# Side-chain substitutions in a minibinder against carbon monoxide dehydrogenase

The target was carbon monoxide dehydrogenase from Solirubrobacter, possibly a single domain of it.

Target sequence: MKIEQTFEVRAAADDVFAALNDLELIVPCLPGARITGREGDLFHGELHVMFARLNGSVEITHSDPVARVLHLHTGHHGAVISVAPRDGFAEVTAFADLAEVGGIALFGGLVQDLSGRLLRDFGACLSNKLQAAA

Starting binder sequence: MSAVEFILIQFLYLVKDDDEAQERYLRAFIDIVRRLRRAKSGESEELAEAVRKFLKRLLRELKKKRSGEYDYEELLRELD

Predicted structure:
């Protein structure tokens, strides 16, 4: 199942890309998330929302600041993030290909809606954070 | 982290402060559980059970916080 989302961040594309490479910097914009450890480009984290608590790891497997392309991997899933400059903001595109497991395709429309809402909130949060630092 | 767990956590994030979205997503997940059960495969049944257990836990937590204002018992029965 393929997921694609595009959202805006009101900052320069190079600043947005640099921020995305620093997962510790952006994690305050991910409600319930915290970094619990780091080994180079491998980040360990916890996600705690209401009664649910999950631990996981994310690795930066490729980072190209010229193309502004970032690859992330969780051991089971990968994501590709790109940042394009626009007039007055940066446009961030995230692609993920979720491995198909019995019936996961039934979640497709739901996942698109949920992730879109989450990423729009993330983009607004990051916009405020980067503008305050400027 | 499995894709299903990530989806369910995104759902929790979105519904904690939005009652309208909460009901809409709950009904969508119940429909998914029903469709997975109709497939009758081992993989679909395992996924359906994982989602059902999560939703039952969520509905019980919501019932504790909203006693007398919303009938979560009907939704709980739909999951059985």

Every structure and effect reported here came from computational prediction, and none was measured.

## Nonpolar contacts along the binder's helices

Round 1 combined L12→K in the binder's first helix with V51→P and L58→D in its third. L12 had rested against the target's V49, M50 and F51, binder V51 against target F107, and binder L58 against target F51. Against the starting sequence, the variant was predicted to be a far poorer binder. It could not be placed reliably on the target. Two charges had entered nonpolar contacts and a proline had entered a helix, and any of these could have been responsible.

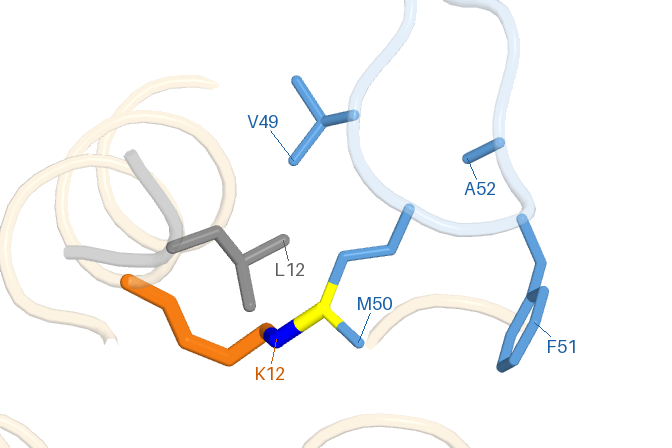
Binder substitution L12→K beside target V49, M50, F51 and A52, with the old side chain gray, the new one orange and the target's residues blue. Dashes in these pictures mark polar contacts in a single prediction; only those that persist from model to model count as bonds in the text.

Round 2 introduced L14→D in helix 1 and L47→S in helix 3. The binder's L14 had contacted target L114 and R117, and its L47 had contacted target G103 and F107. The pair was likely a large setback, and no dependable binding arrangement emerged. Although aspartate might in principle have paired with the target's arginine, both substitutions removed hydrophobic surface, which may have mattered more.

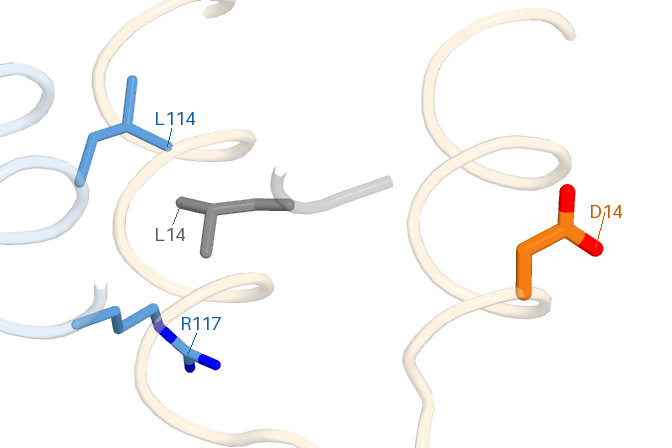
Binder substitution L14→D near target L114 and R117, with the variant superimposed on the earlier design's pose.

Round 3 made M1→N, F29→Q and V51→I. The binder's M1 had no persistent partner, F29 in helix 2 lay against target F107 and L110, and V51 also met F107. Relative to the parent sequence, still the starting design, these changes weakened the predicted association. The variant's position was again uncertain. Exchanging an aromatic ring for a polar amide was a plausible cause, though it was not tested alone.

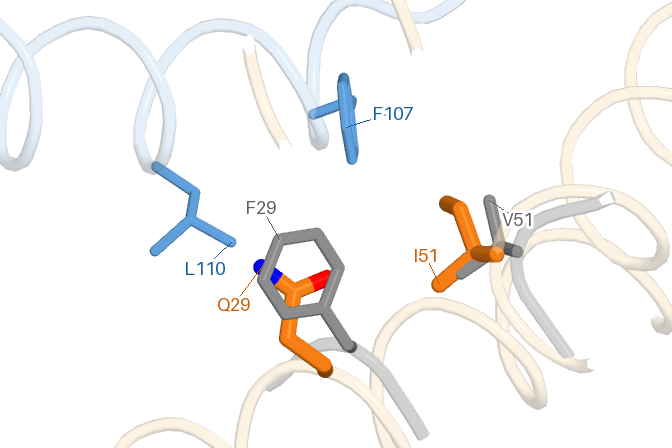
Binder substitutions F29→Q and V51→I, shown with target F107 and L110.

## The face against the target's G103–L118 region

Round 4 tested A39→E alone, at a helix 2 position that had made no lasting contact with the target. Predicted binding was better than that of the parent sequence, and the substitution was carried forward. The glutamate only grazed target G103 and L106, while the binder's L36 gained a contact with target F107. A small adjustment of helix 2 may have helped, but such light contacts did not clearly explain the gain.

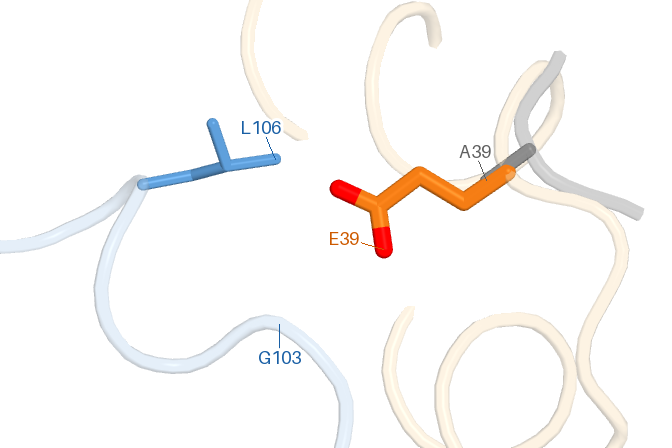
Binder substitution A39→E beside target G103 and L106.

Round 5 paired L14→V with V51→T, changing the binder residues that lay against target L114 and R117 and against target F107, respectively. With these substitutions the binder was expected to bind more tightly, and both entered the parent sequence. V14 retained L114, and T51 retained F107. The binder's Q10 also gained a hydrogen bond to the backbone of target S115, and its K16 reached target V49 and M50. A shorter side chain at position 14 may have let helix 1 settle differently, although the threonine's share could not be separated.

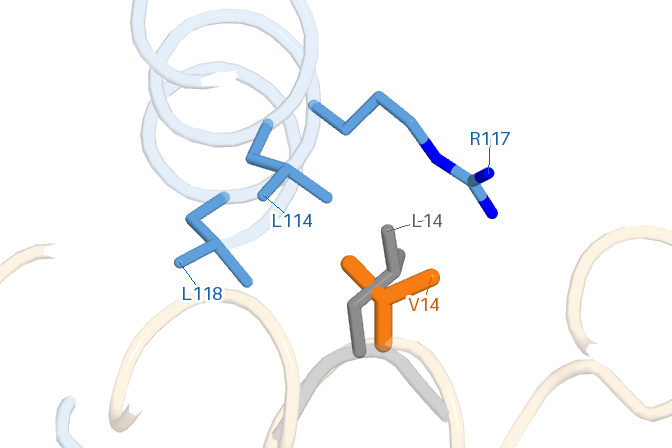
Binder substitution L14→V, shown with target L114, R117 and L118.

## Helix 1 and the surface around target V49

Round 6 combined Y13→L with T51→D. The binder's Y13 had touched target P31, L47, V49 and L118 and hydrogen-bonded to the backbone of P31, while T51 had touched target F107. The pair sharply weakened predicted affinity and left no credible model of the complex. Leucine gave up the tyrosine's hydrogen bond, and aspartate brought a charge to a position facing an aromatic ring. This round could not distinguish the two costs.

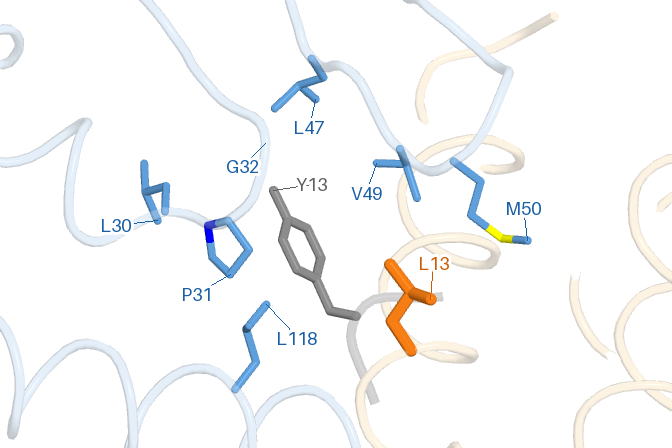
Binder substitution Y13→L among target L30, P31, G32, L47, V49, M50 and L118.

Round 7 made F11→L, L12→F and R35→K. The binder's F11 had only brushed target L114, L12 had lain against target V49, M50 and F51, and R35 in helix 2 had contacted target L106. Against the parent sequence, the result was predicted to be a poorer binder. L11 packed against L114, but F12 kept only M50 and K35 scarcely reached L106. Despite new contacts from binder F6 and V14, the binder's I7 lost target I104, I9 lost target L47, and Q10 lost its backbone hydrogen bond. The changes together appeared to have shifted helix 1.

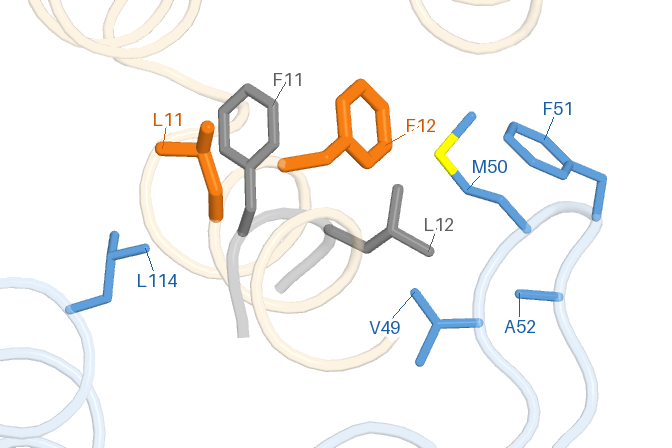
Binder substitutions L12→F and F11→L, shown with target V49, M50, F51, A52 and L114.

Round 8 placed L12→F alongside R24→K and E61→A. Binder L12 had the same partners as before, R24 in helix 2 sat near the similarly charged target R117, and E61 in helix 3 touched target F51. The combination was likely a setback. K24 made no persistent contact and A61 still met F51, while F12 again held only M50. The binder's I7 and Q10 suffered the same losses as in round 7, and K16 lost target V49. This recurrence suggested, without isolating it, that phenylalanine fitted position 12 poorly.

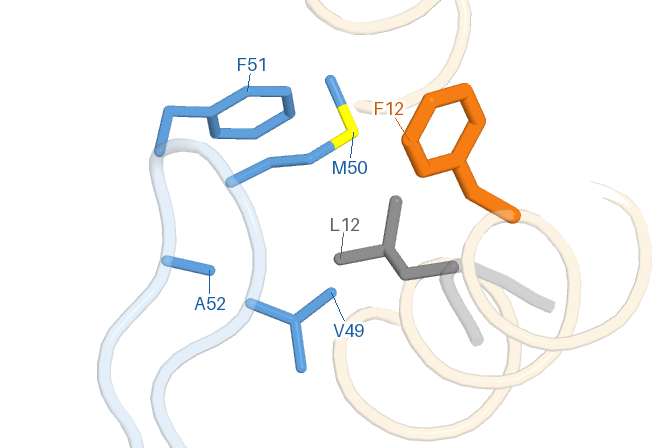
Binder substitution L12→F beside target V49, M50, F51 and A52.

Round 9 introduced I9→R, Y13→W and D18→E. The binder's I9 had packed against target L47, V49 and L54, Y13 had occupied its site beside target P31, and D18, in a loop, had formed a salt bridge with target R117. Relative to the parent sequence, the modelled association was greatly weakened, and the binder's placement was unresolved. Arginine among nonpolar strand residues and the bulk of tryptophan were both plausible liabilities, whereas glutamate at least preserved the charge.

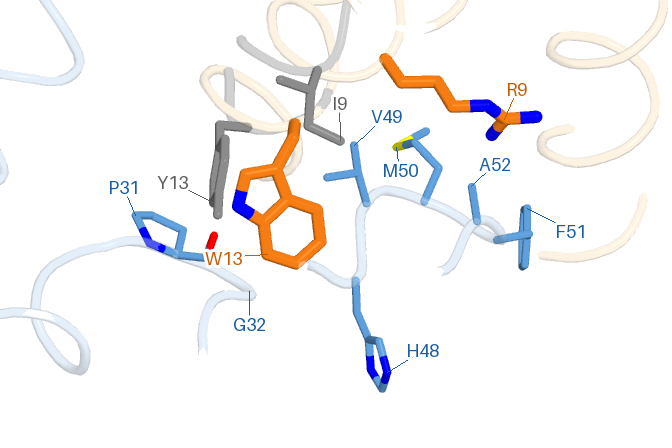
Binder substitutions Y13→W and I9→R, shown with target P31, G32, H48, V49, M50, F51 and A52.

Round 10 combined Q10→L with Y13→V. Binder Q10 had touched target L114 and L118 and hydrogen-bonded to the S115 backbone, and Y13 had spanned target P31, L47, V49 and L118. Computed binding was better than that of the parent sequence, and both substitutions were retained. L10 kept L114 and L118, and V13 kept P31 and V49. Binder V14 gained target R117 and F54 gained target A52, although K16 lost its contacts and Y25 lost a hydrogen bond to R117. The hydrogen bonds of Q10 and Y13 were therefore dispensable in this pairing, perhaps because nonpolar side chains suited the hydrophobic surroundings. This also made T51→D the stronger suspect in round 6.

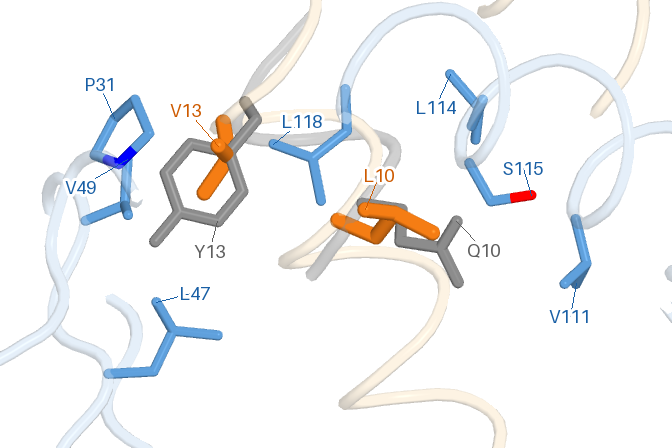
Binder substitutions Y13→V and Q10→L among target P31, L47, V49, V111, L114, S115 and L118.

Round 11 tested L12→E alone, at a binder position that by then touched only target V49. With glutamate there, the binder was expected to bind less tightly. E12 contacted V49 and M50 and hydrogen-bonded to the M50 backbone, but binder I9 and F54 lost target A52, and V13 lost V49. The new bond and a few contacts gained elsewhere probably did not repay the cost of bringing a carboxylate against a nonpolar surface.

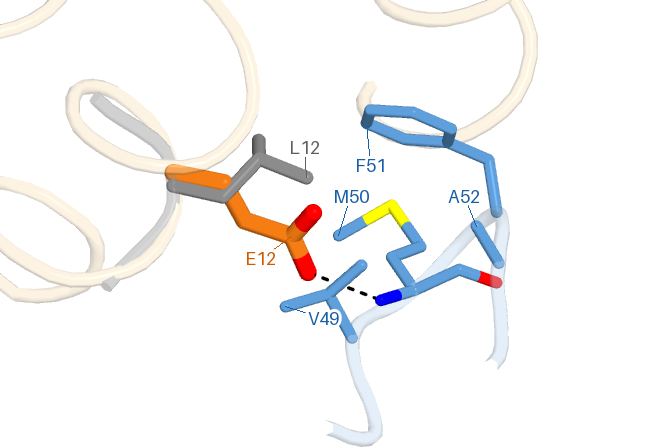
Binder substitution L12→E beside target V49, M50, F51 and A52.

## Helix 2 and the flanking contacts

Round 12 made A3→G, F29→W and T51→I. The binder's A3 had touched target I104, F29 had covered target F107 and L110, and T51 had only grazed F107. Together the substitutions lowered predicted affinity. W29 kept both partners and I51 packed against F107, but G3 merely brushed target V101. Amid gains elsewhere, binder M1, A28 and L36 lost target L54, L110 and G103, respectively. Glycine may have loosened the start of helix 1, or the larger side chains may have displaced their neighbors.

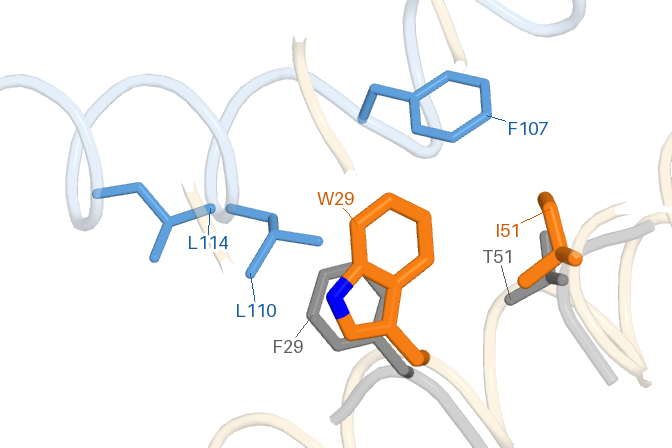
Binder substitutions F29→W and T51→I, shown with target F107, L110 and L114.

Round 13 paired Y25→S with E61→N. Binder Y25, in helix 2, had lain across target L110, D113, L114 and R117 and hydrogen-bonded to D113, while E61 had touched target M50 and F51. Against the parent sequence, the variant was predicted to be a much poorer binder. N61 kept its partners, but S25 hardly reached L110 and L114, and binder I32 lost L110. Removal of the tyrosine was the likelier cause, since serine could neither cover that surface nor maintain the hydrogen bond.

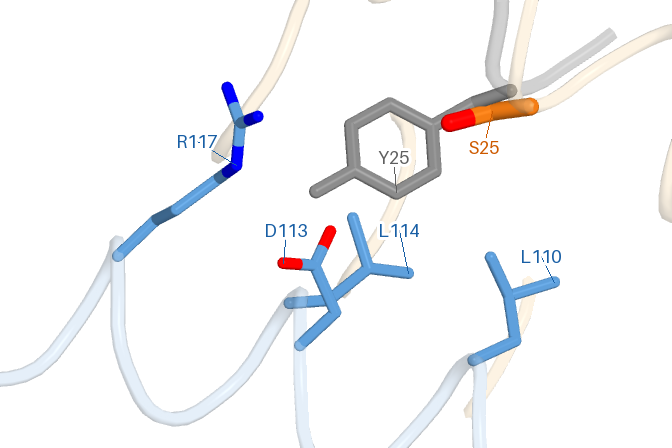
Binder substitution Y25→S beside target L110, D113, L114 and R117.

Round 14 changed only I9→M in helix 1, where the isoleucine had contacted target L47, A52 and L54. This was likely a neutral exchange for binding, and the parent sequence kept I9. Methionine preserved those contacts and added target V49. The site appeared to accept either hydrophobic side chain, with no evident benefit from the extra reach.

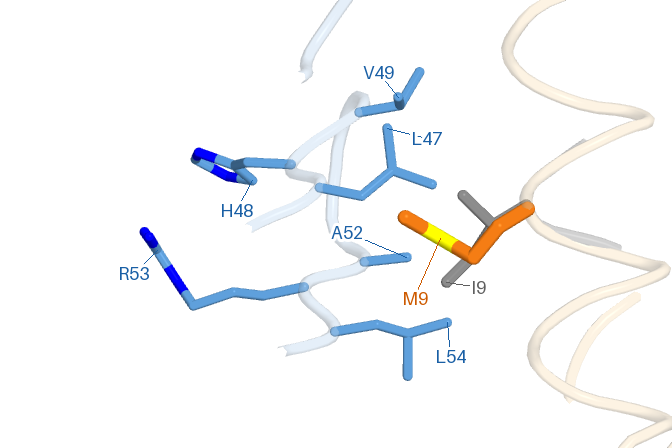
Binder substitution I9→M among target L47, H48, V49, A52, R53 and L54.

Round 15 combined L10→F, Y25→I and E61→N. Binder L10 had met target L114 and L118, Y25 had covered the target helix from L110 to R117, and E61 had met target M50 and F51. Relative to the parent sequence, the predicted association was far weaker, and no reliable complex was obtained. Isoleucine lacked the tyrosine's ring and hydroxyl, and phenylalanine may have crowded position 10. Because E61→N accompanied both replacements of Y25, its contribution could not be excluded.

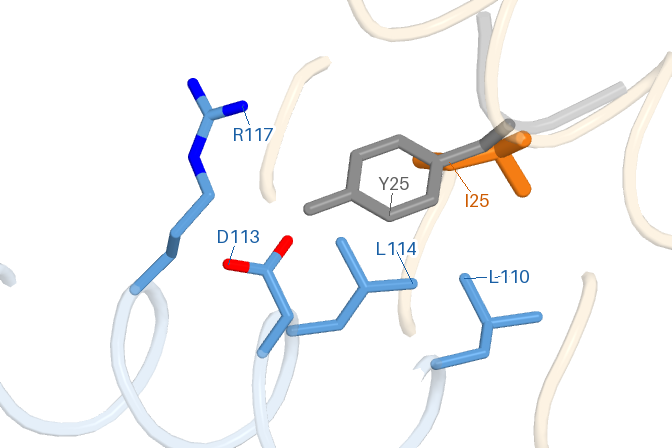
Binder substitution Y25→I, shown with target L110, D113, L114 and R117.

Round 16 introduced M1→S, A28→I and E61→M. The binder's M1 had touched target L54, A28 in helix 2 had touched target L110, and E61 had lain against target M50 and F51. Modelled binding surpassed that of the parent sequence, and all three were carried forward. S1 made no lasting contact, while I28 and M61 kept their predecessors' partners. Isoleucine may have covered L110 more fully, and methionine may have suited the nonpolar loop better than glutamate, but neither effect was isolated.

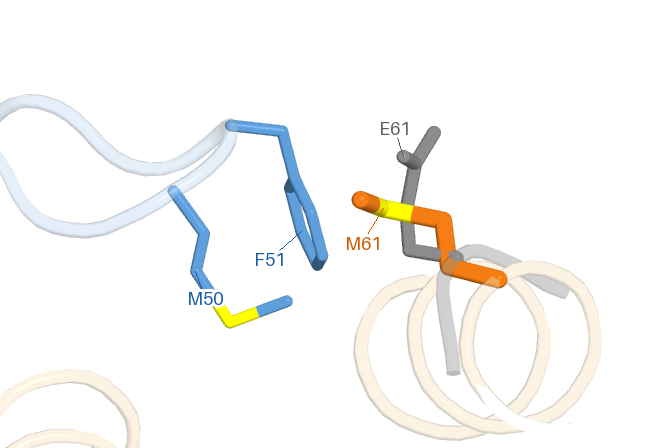
Binder substitution E61→M beside target M50 and F51.

Round 17 paired F29→W with R35→G in helix 2. Binder F29 had rested on target F107 and L110, and R35 on target L106. With these substitutions the binder was expected to bind much less tightly. W29 retained both partners, but G35 scarcely touched L106. Although binder I9, F11 and S44 gained contacts, A3 lost target I104 and L58 lost target M50. Glycine removed a packing side chain and may have destabilized the helix, and tryptophan, as in round 12, may have been too large.

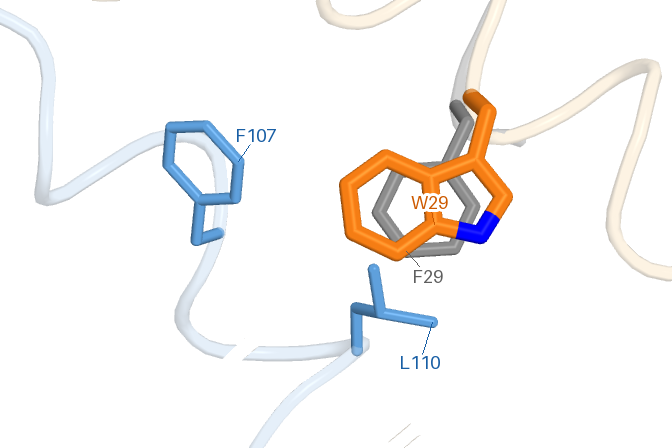
Binder substitution F29→W, shown with target F107 and L110.

## The interface as a whole

The best design overall was that of round 16, carrying M1→S, Q10→L, Y13→V, L14→V, A28→I, A39→E, V51→T and E61→M. Its interface was modelled with confidence, and it was predicted to bind far better than the starting design.

Final binder sequence: SSAVEFILILFLVVVKDDDEAQERYLRIFIDIVRRLRREKSGESEELAEATRKFLKRLLRMLKKKRSGEYDYEELLRELD

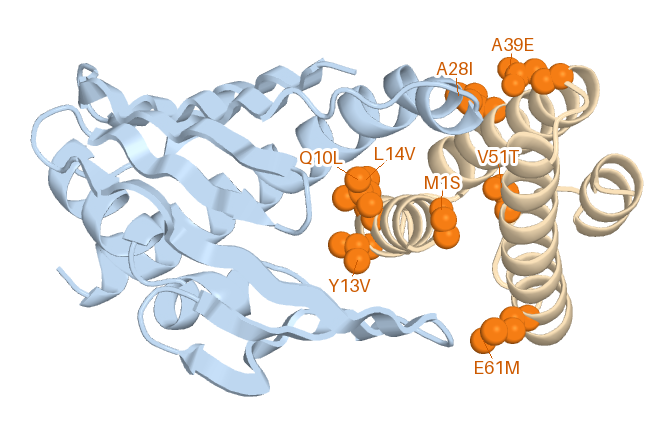
The whole final complex, with the target pale blue, the binder pale orange and the side chains that differ from the start as orange spheres.

The predictions favored a largely hydrophobic interface built from all three binder helices. In helix 1, they favored isoleucine or methionine at position 9 and leucine at 12, against the target's L47–L54 segment. Leucine at 10 and valine at 14 suited target L114 and L118, and valine at 13 sufficed for target P31 and V49.

In helix 2, the favored designs kept Y25 across target L110, D113 and L114, with I28, F29, I32 and L36 covering target L106, F107 and L110. They also kept R35 against target L106 and took glutamate at the peripheral position 39. In helix 3, binder L47 met target G103 and I104, threonine was accepted at 51, and F54, R57, L58 and M61 surrounded the target's M50–F51 loop.

The predictions disfavored charges introduced into nonpolar contacts, most clearly glutamate at binder position 12. Variants with larger aromatic rings at 10, 12, 13 or 29, with glycine or proline in a helix, or without Y25 also fared worse, although those changes always came in combination. An added contact or hydrogen bond did not by itself ensure tighter predicted binding.